Interviewer: The target is RsmD, the 16S rRNA (guanine(966)-N(2))-methyltransferase from an Acidobacteriota bacterium.

Target sequence: MRIISGTYGGRHLATVRGDIRPTSDRLRETLFDVLPDVEGSTWLDAFAGSGAVGIEALSRGARHVVFNDRNRDAIRLIKKNLELCGIEGGYVIRELDVFAMLRSLRPPFPDYVYFDPPYDFGRHAKLLDRMLTFRVMSPDMLIILETFKKNVVEPPEEYEVLREVLSSDSRLTFVKLKPRIDADKRG

Starting binder: DEYDVMSEDQLDRKVARARRAAERAGDDDAGGDTPAGRAYRASIEVMEQHVRRPQRIVIILFLRGEDNDELIREYKAKYARAKERLRAARQ

Predicted starting complex, target first:
């Protein structure tokens, strides 16, 4: 597994089992092909694992990444990978259950939220439901869900699906809040 | 938000006033802790949001697909303008 492009392009990442898969690199390449300019952006990598998505975002000019994972082994791996890349700032690492992480968010909210939950997580739409309940979204926030290719996410009605992209055995689903139909007066 | 309805000229004037006040207070660098310095840094953060918003809208329009080329060009121009204004505000 390696960082593909940007400041840290070509750097190798450690994995939990030492597994180096071209498919994982291919998925990250596909992701950032449809996000061509993330300069100055802020990210939540909510099930960060190795940190590969968040580190790729930093490499491509993201200003700040919150890496979250509830698994302590993942936290150690994220720290190791940041060190291997020589990344000295622009991040915070959290060891929280994803719903506790989401509930803790305060404005300004991240520009991008990446969800790659483990296979036994259950329904991915629940993540989107809880963001509504916790009120931790902005109108222009982009939420990206990684699932198995055949697992289509059906978001709550408040969200719109902007695009779905297939890469190998994975599906990336890009969602945001729908625009308001009635423009309310400000102030 | 009040900042969302503020014209570019109003924001630019607010940033310029805050910068001058921070300079008079000796707090023109990051890391200062005077009220004037905090106000200046907050105003720069608003300008940074004005840069990131059109940038993200370009990506949203790209993700939605075809027949958005004119809007994409419009928001790319807004992005470039906002970057230049931020650069000028920082010197």
């Amino acid at each position: 597994m390696r960082i593909i492009s940007g400041t840290y392009g070509g750097r190798h990442l450690a994995t939990v089992r030492g597994d180096i898969r071209p498919t994982s690199d291919r998925l990250r390449e596909t992701l950032f092909d449809v996000l061509p300019d993330v300069e100055g952006s802020t990210w939540l990598d909510a099930f960060a694992g190795s940190g590969a998505v968040g580190i790729e975002a930093l490499s491509r000019g993201a200003r700040h990444v919150v890496f979250n994972d509830r698994n302590r082994d993942a936290i150690r791996l994220i720290k190791k990978n940041l060190e291997l890349c020589g990344i000295e700032g622009g991040y915070v690492i959290r060891e929280l259950d994803v719903f506790a992480m989401l509930r803790s968010l305060r404005p300004p909210f991240p520009d991008y939220v990446y969800f790659d939950p483990p296979y036994d997580f259950g329904r991915h739409a629940k993540l989107l439901d809880r963001m509504l309940t916790f009120r931790v979204m902005s109108p222009d926030m982009l939420i990206i869900l990684e699932t198995f290719k055949k697992n289509v996410v059906e978001p709550p009605e408040e969200y719109e699906v902007l695009r779905e992209v297939l890469s190998s055995d994975s599906r990336l689903t890009f969602v945001k809040l729908k625009p308001r139909i009635d423009a309310d007066k400000r102030g | 938000d009040e900042y969302d309805v503020m014209s570019e000229d109003q924001l630019d004037r607010k940033v310029a006033r805050a910068r001058r006040a921070a300079e008079r207070a000796g707090d023109d660098d990051a890391g200062g802790d005077t009220p004037a310095g905090r106000a200046y840094r907050a105003s720069i953060e608003v300008m940074e949001q004005h840069v990131r918003r059109p940038q993200r809208i370009v990506i949203i329009l790209f993700l939605r697909g075809e027949d958005n080329d004119e809007l994409i060009r419009e928001y790319k121009a807004k992005y470039a303008r906002a970057k230049e204004r931020l650069r000028a505000a920082r010197q």

Designer: Every structure and effect here is a computed prediction of the binding interface, not a measurement.

Interviewer: Is the I60W candidate predicted to be worse at binding than the starting design?

Designer: Yes, it is predicted to be worse. I60, on the binder's second helix, rests against the target's L142, L162 and K176. Tryptophan keeps K176 but trades the leucines for P139 and D140, plausibly a poorer greasy fit in this setting.

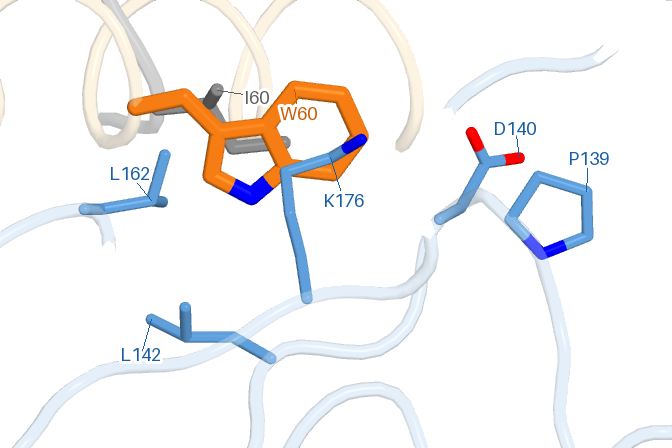
I60W near target P139, D140, L142, L162 and K176, with the old side chain gray, the new one orange and target residues blue. The close-ups each come from a single predicted structure, whose polar contacts are dashed; some don't hold up in repeat predictions, and the text doesn't count them.

Interviewer: Are V5E, R52H and R64Q together expected to gain or lose affinity?

Designer: Likely to lose a great deal, with no reliable bound structure predicted. Loop residue V5 has no steady contact, but the arginines, both on helix 2, form salt bridges: R52 with target D111, R64 with target E160. Losing those may matter, though no substitution is isolated.

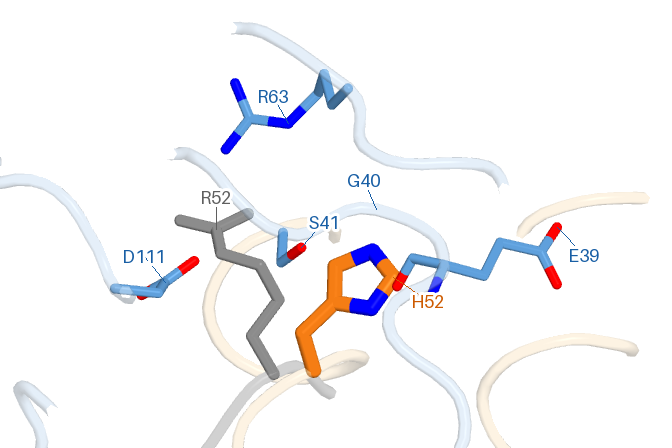
R52H with target E39, G40, S41, R63 and D111.

Interviewer: Relative to the parent, still the starting design, would D1N with I60V be expected to raise or lower binding?

Designer: Lower it, the prediction suggests. Binder position 1 makes no lasting contact either way. The shorter valine keeps target L162 and K176 but misses L142, which points tentatively to lost hydrophobic packing.

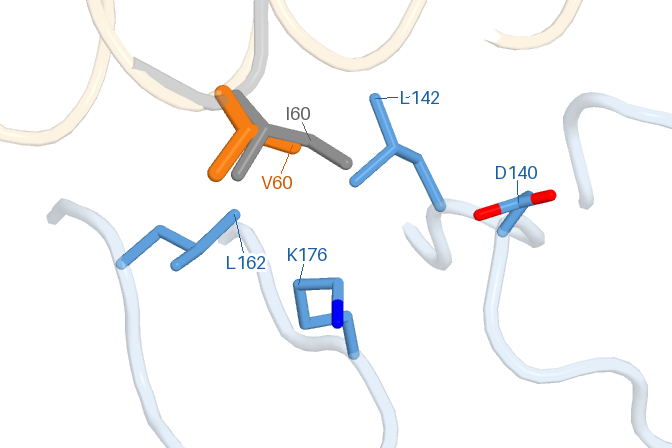
I60V with target D140, L142, L162 and K176.

Interviewer: Does combining R52L, Q55H and L63R damage the interface?

Designer: Yes, predicted binding suffers badly, and the binder's placement becomes uncertain. In the parent, Q55 hydrogen-bonds to the target's D37 and E39, while L63 nestles among its V34, L142, L162, R163 and F174. A charge in that largely greasy pocket could be costly, but Q55 and the R52 salt bridge go at the same time.

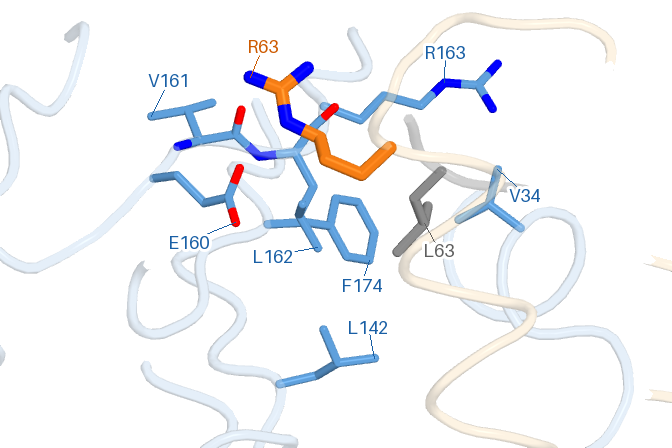
L63R laid onto the parent's pose, with target V34, L142, E160, L162, R163 and F174.

Interviewer: Is this modelled as a worse binder after I59M, L63H and R64E?

Designer: Yes, far worse in the prediction, with no dependable pose. The parent's I59 leans on target L35. Histidine makes the pocket-filling position 63 more polar, and glutamate puts an acid where R64 pairs with target E160. Any of these could contribute.

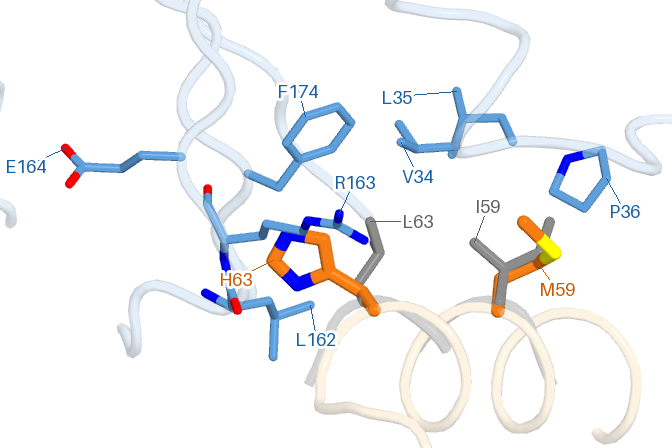
L63H and I59M laid onto the parent's pose, with target V34, L35, P36, L162, R163 and F174.

Interviewer: Is the candidate with E48Q and R52Y expected to bind worse than the parent?

Designer: No, it is predicted to bind better, and it becomes the parent. On helix 2, E48 has no steady partner, whereas Q48 lies against target R63. Tyrosine gives up the D111 salt bridge, removes a positive charge near that same arginine and rests on the target's E39 and G40. The binder's E45 also pairs with target R63 and its Q49 reaches P108, although Q55 loses its hydrogen bonds. An uncharged ring may suit this loop, but the two substitutions share the credit.

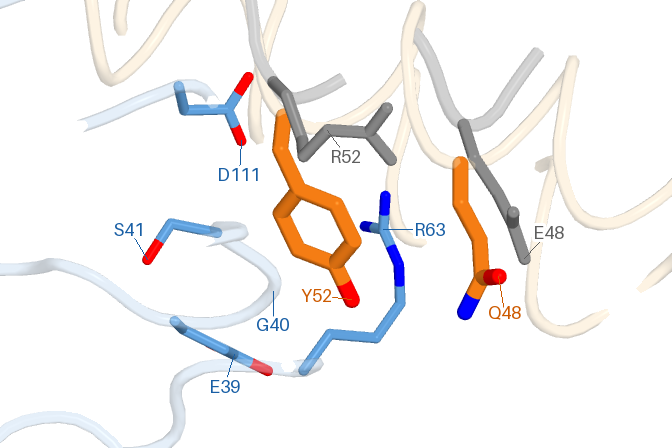
R52Y and E48Q with target E39, G40, S41, R63 and D111.

Interviewer: Would Y52K gain or lose predicted affinity?

Designer: It is expected to lose a lot. Lysine restores the bridge to target D111, and Q55's hydrogen bonds return. But the ring's packing disappears, positive charge again sits near target R63, and the binder's Q48, Q49 and R53 lose their contacts with R63, P108 and D140, respectively. The tyrosine arrangement seems worth more than the recovered polar bonds.

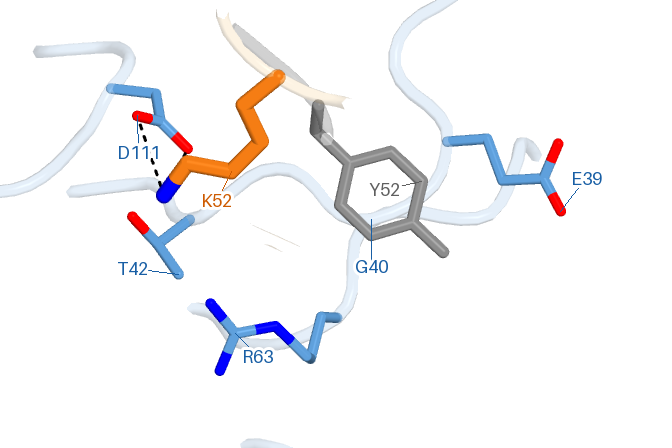
Y52K with target E39, G40, T42, R63 and D111.

Interviewer: Is I60H predicted to raise or lower binding?

Designer: Lower it, most likely. Histidine keeps the target's D140, L162 and K176 but leaves L142. The binder's R56 also loses its packing and hydrogen bond with D140, and F62 its backbone hydrogen bond to target R163. The polar ring may seat this stretch of helix less well.

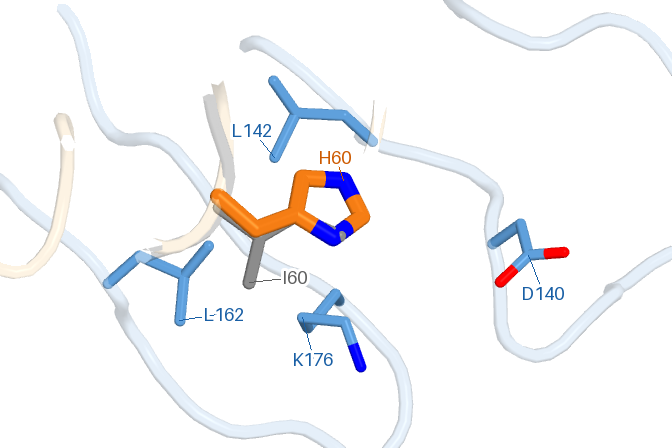
I60H with target D140, L142, L162 and K176.

Interviewer: Do E45D and R56E harm the interface?

Designer: Yes, predicted binding suffers severely, and no convincing complex emerges. R56, on helix 2, bridges to target D111 and touches Y112 and D140, so glutamate there would face acids. Shortening E45 could also strain its bridge to target R63. The two effects can't be separated.

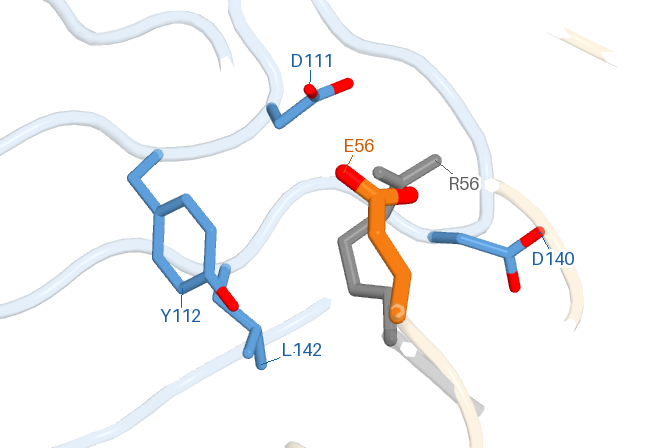
R56E laid onto the parent's pose, with target D111, Y112, D140 and L142.

Interviewer: Is the binder expected to be worse after Y52L and R64Q?

Designer: Yes, it is modelled as much worse, without a trustworthy pose. The pair removes both the ring on the target's E39 and G40 and the charge that pairs with its E160. Either loss could be responsible.

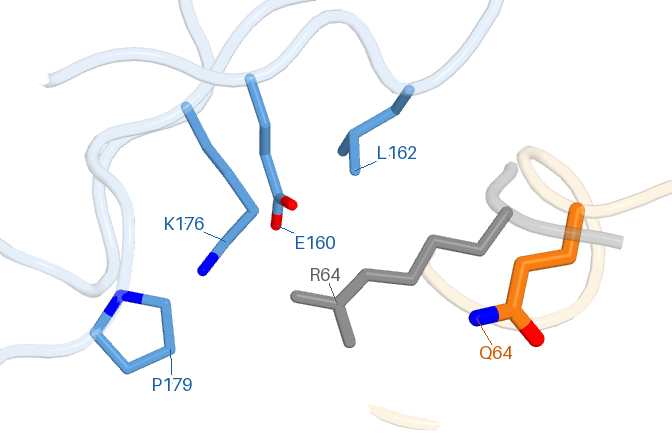
R64Q with target E160, L162, K176 and P179.

Interviewer: Is the A25L candidate computed to be worse at binding than the parent?

Designer: No, it is predicted to be better, and it is carried forward. Neither residue at this helix 1 position holds a contact with the target. Elsewhere, the binder's E2 gains a salt bridge to target K176 and touches P179, though it also nears the like-charged E160, and R56 loses packing and a hydrogen bond with D140. Any benefit looks indirect, and the contacts don't show how it arises.

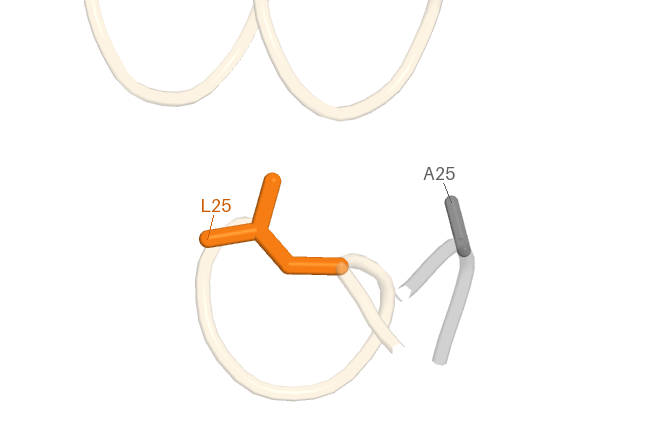
A25L, with the old binder laid onto the new pose and no target residue near enough to draw.

Interviewer: Are K14R, I60W and F62H together predicted to gain or lose affinity?

Designer: Likely to gain, and this becomes the parent. Position 14, on helix 1, stays clear of the target. W60 keeps target D140 and K176 but drops L142, while H62 gives up phenylalanine's contact with V34 and only grazes R163. Like-charge encounters between binder E2 and target E160, and binder R64 and target K176, disappear, as does a bridge from R56 to D140. The contacts don't clearly explain the gain. Since I60W alone hurts the starting design in the predictions, its effect may depend on context, or its companions may outweigh it.

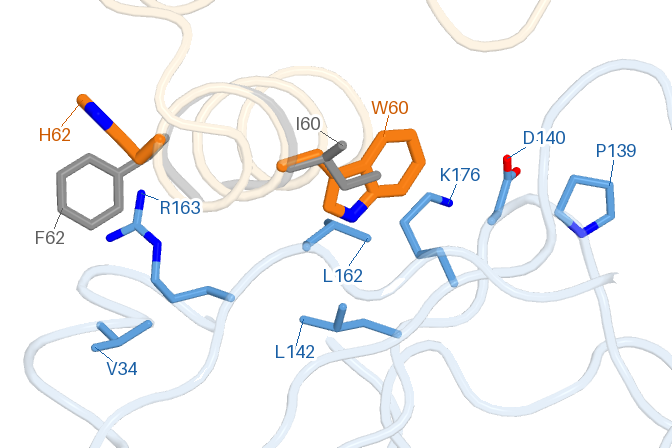
I60W and F62H with target V34, P139, D140, L142, L162, R163 and K176.

Interviewer: Would Y52S, L63Y and R64E be expected to raise or lower binding?

Designer: Lower it sharply, most likely, and the prediction finds no secure placement. Serine removes the ring at 52, tyrosine may crowd the pocket that leucine fills, and glutamate would face target E160. The blame can't be pinned on one.

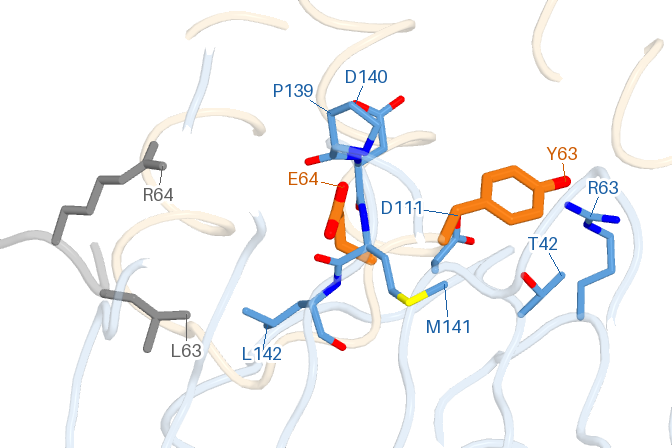
L63Y and R64E laid onto the parent's pose, with target T42, R63, D111, P139, D140, M141 and L142.

Interviewer: Do Q48E and Y52R damage the interface?

Designer: Yes, computed binding suffers greatly. Returning to these starting residues restores the bridge to target D111 and Q55's hydrogen bonds to the target backbone. However, the binder's residues 45 and 48 both let go of target R63, R52 sits near that like charge, and E2 loses target K176. As with lysine, the recovered bridge doesn't appear to replace the tyrosine.

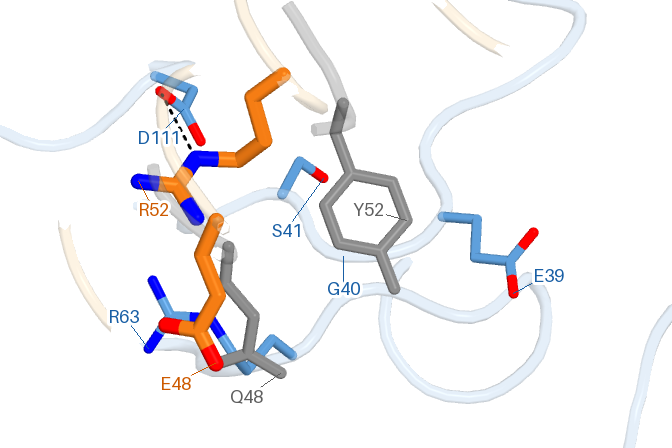
Y52R and Q48E with target E39, G40, S41, R63 and D111.

Interviewer: Is it modelled as a worse binder than the parent with Q48E, Y52R and W60I together?

Designer: Yes, much worse by prediction. Isoleucine regains the target's L142 and L162, but E48 only brushes target R63, E45 loses its bridge, and I59 leaves target L35 and P36. R52 lies on G40 and S41 and pairs with D111, without the close approach to R63, so repulsion alone is unlikely to explain why arginine fares poorly.

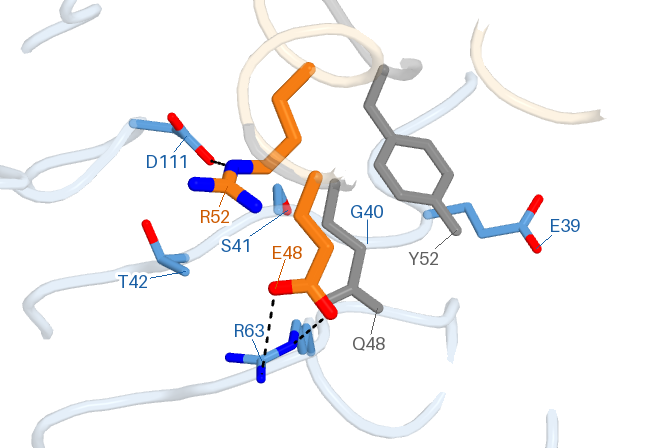
Y52R and Q48E with target E39, G40, S41, T42, R63 and D111.

Interviewer: Is the Y79R candidate expected to be worse at binding than the parent?

Designer: Yes, it is predicted to be worse. Y79, on helix 3, hydrogen-bonds to target D37, while arginine forms salt bridges with D37 and E39. Binder R64 also comes near the like-charged target K176 again. Exposed salt bridges may repay little of the cost of shedding water, but the contacts don't settle it.

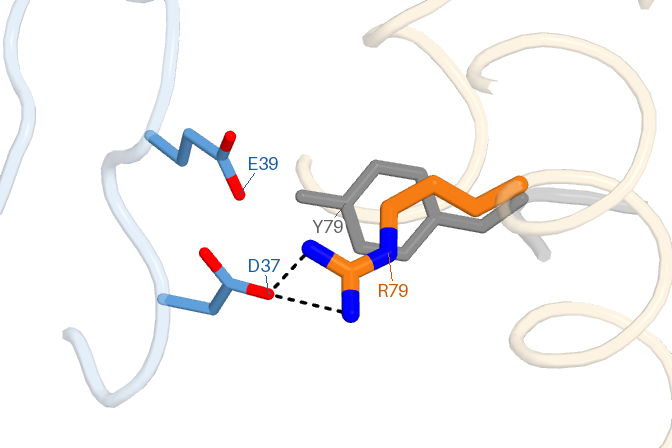
Y79R with target D37 and E39.

Interviewer: Which design comes out best overall?

Designer: The one carrying K14R, A25L, E48Q, R52Y, I60W and F62H. It has a confidently modelled interface and is predicted to bind far better than the start.

Final binder: DEYDVMSEDQLDRRVARARRAAERLGDDDAGGDTPAGRAYRASIEVMQQHVYRPQRIVIWLHLRGEDNDELIREYKAKYARAKERLRAARQ

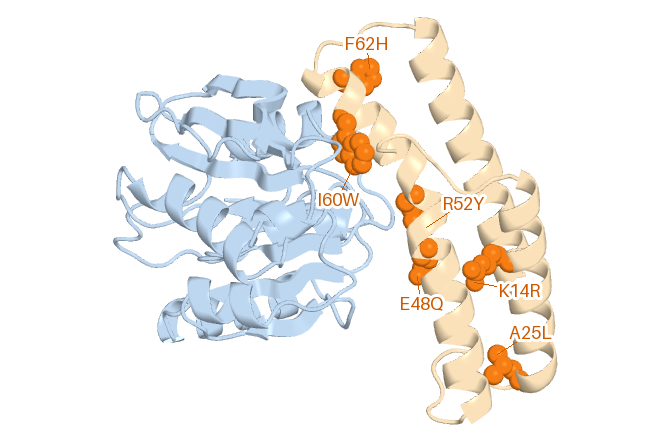
The whole final complex, with the target pale blue, the binder pale orange and side chains that differ from the start as orange spheres.

Interviewer: What does this target want from a binder?

Designer: The predictions favor an interface carried by helix 2. Tyrosine at 52 covers the target's E39 and G40, with Q48 and E45 meeting its R63. The binder's L63 fills the pocket around target V34, L142, L162 and F174, and I59 covers L35 and P36. Positive side chains at 53, 56 and 64 meet the target's D140, D111 and E160. At the edges, binder Y79 hydrogen-bonds to D37, K83 pairs with E39, and E2 with K176. Position 60 depends on its setting: isoleucine beats the alternatives in earlier parents, yet the best design carries tryptophan.

The predictions argue against a positive charge at 52 or arginine at 79, even though both make salt bridges. They also disfavor acids at 56 or 64 and polar or bulky replacements for L63, although that evidence comes only from combined substitutions.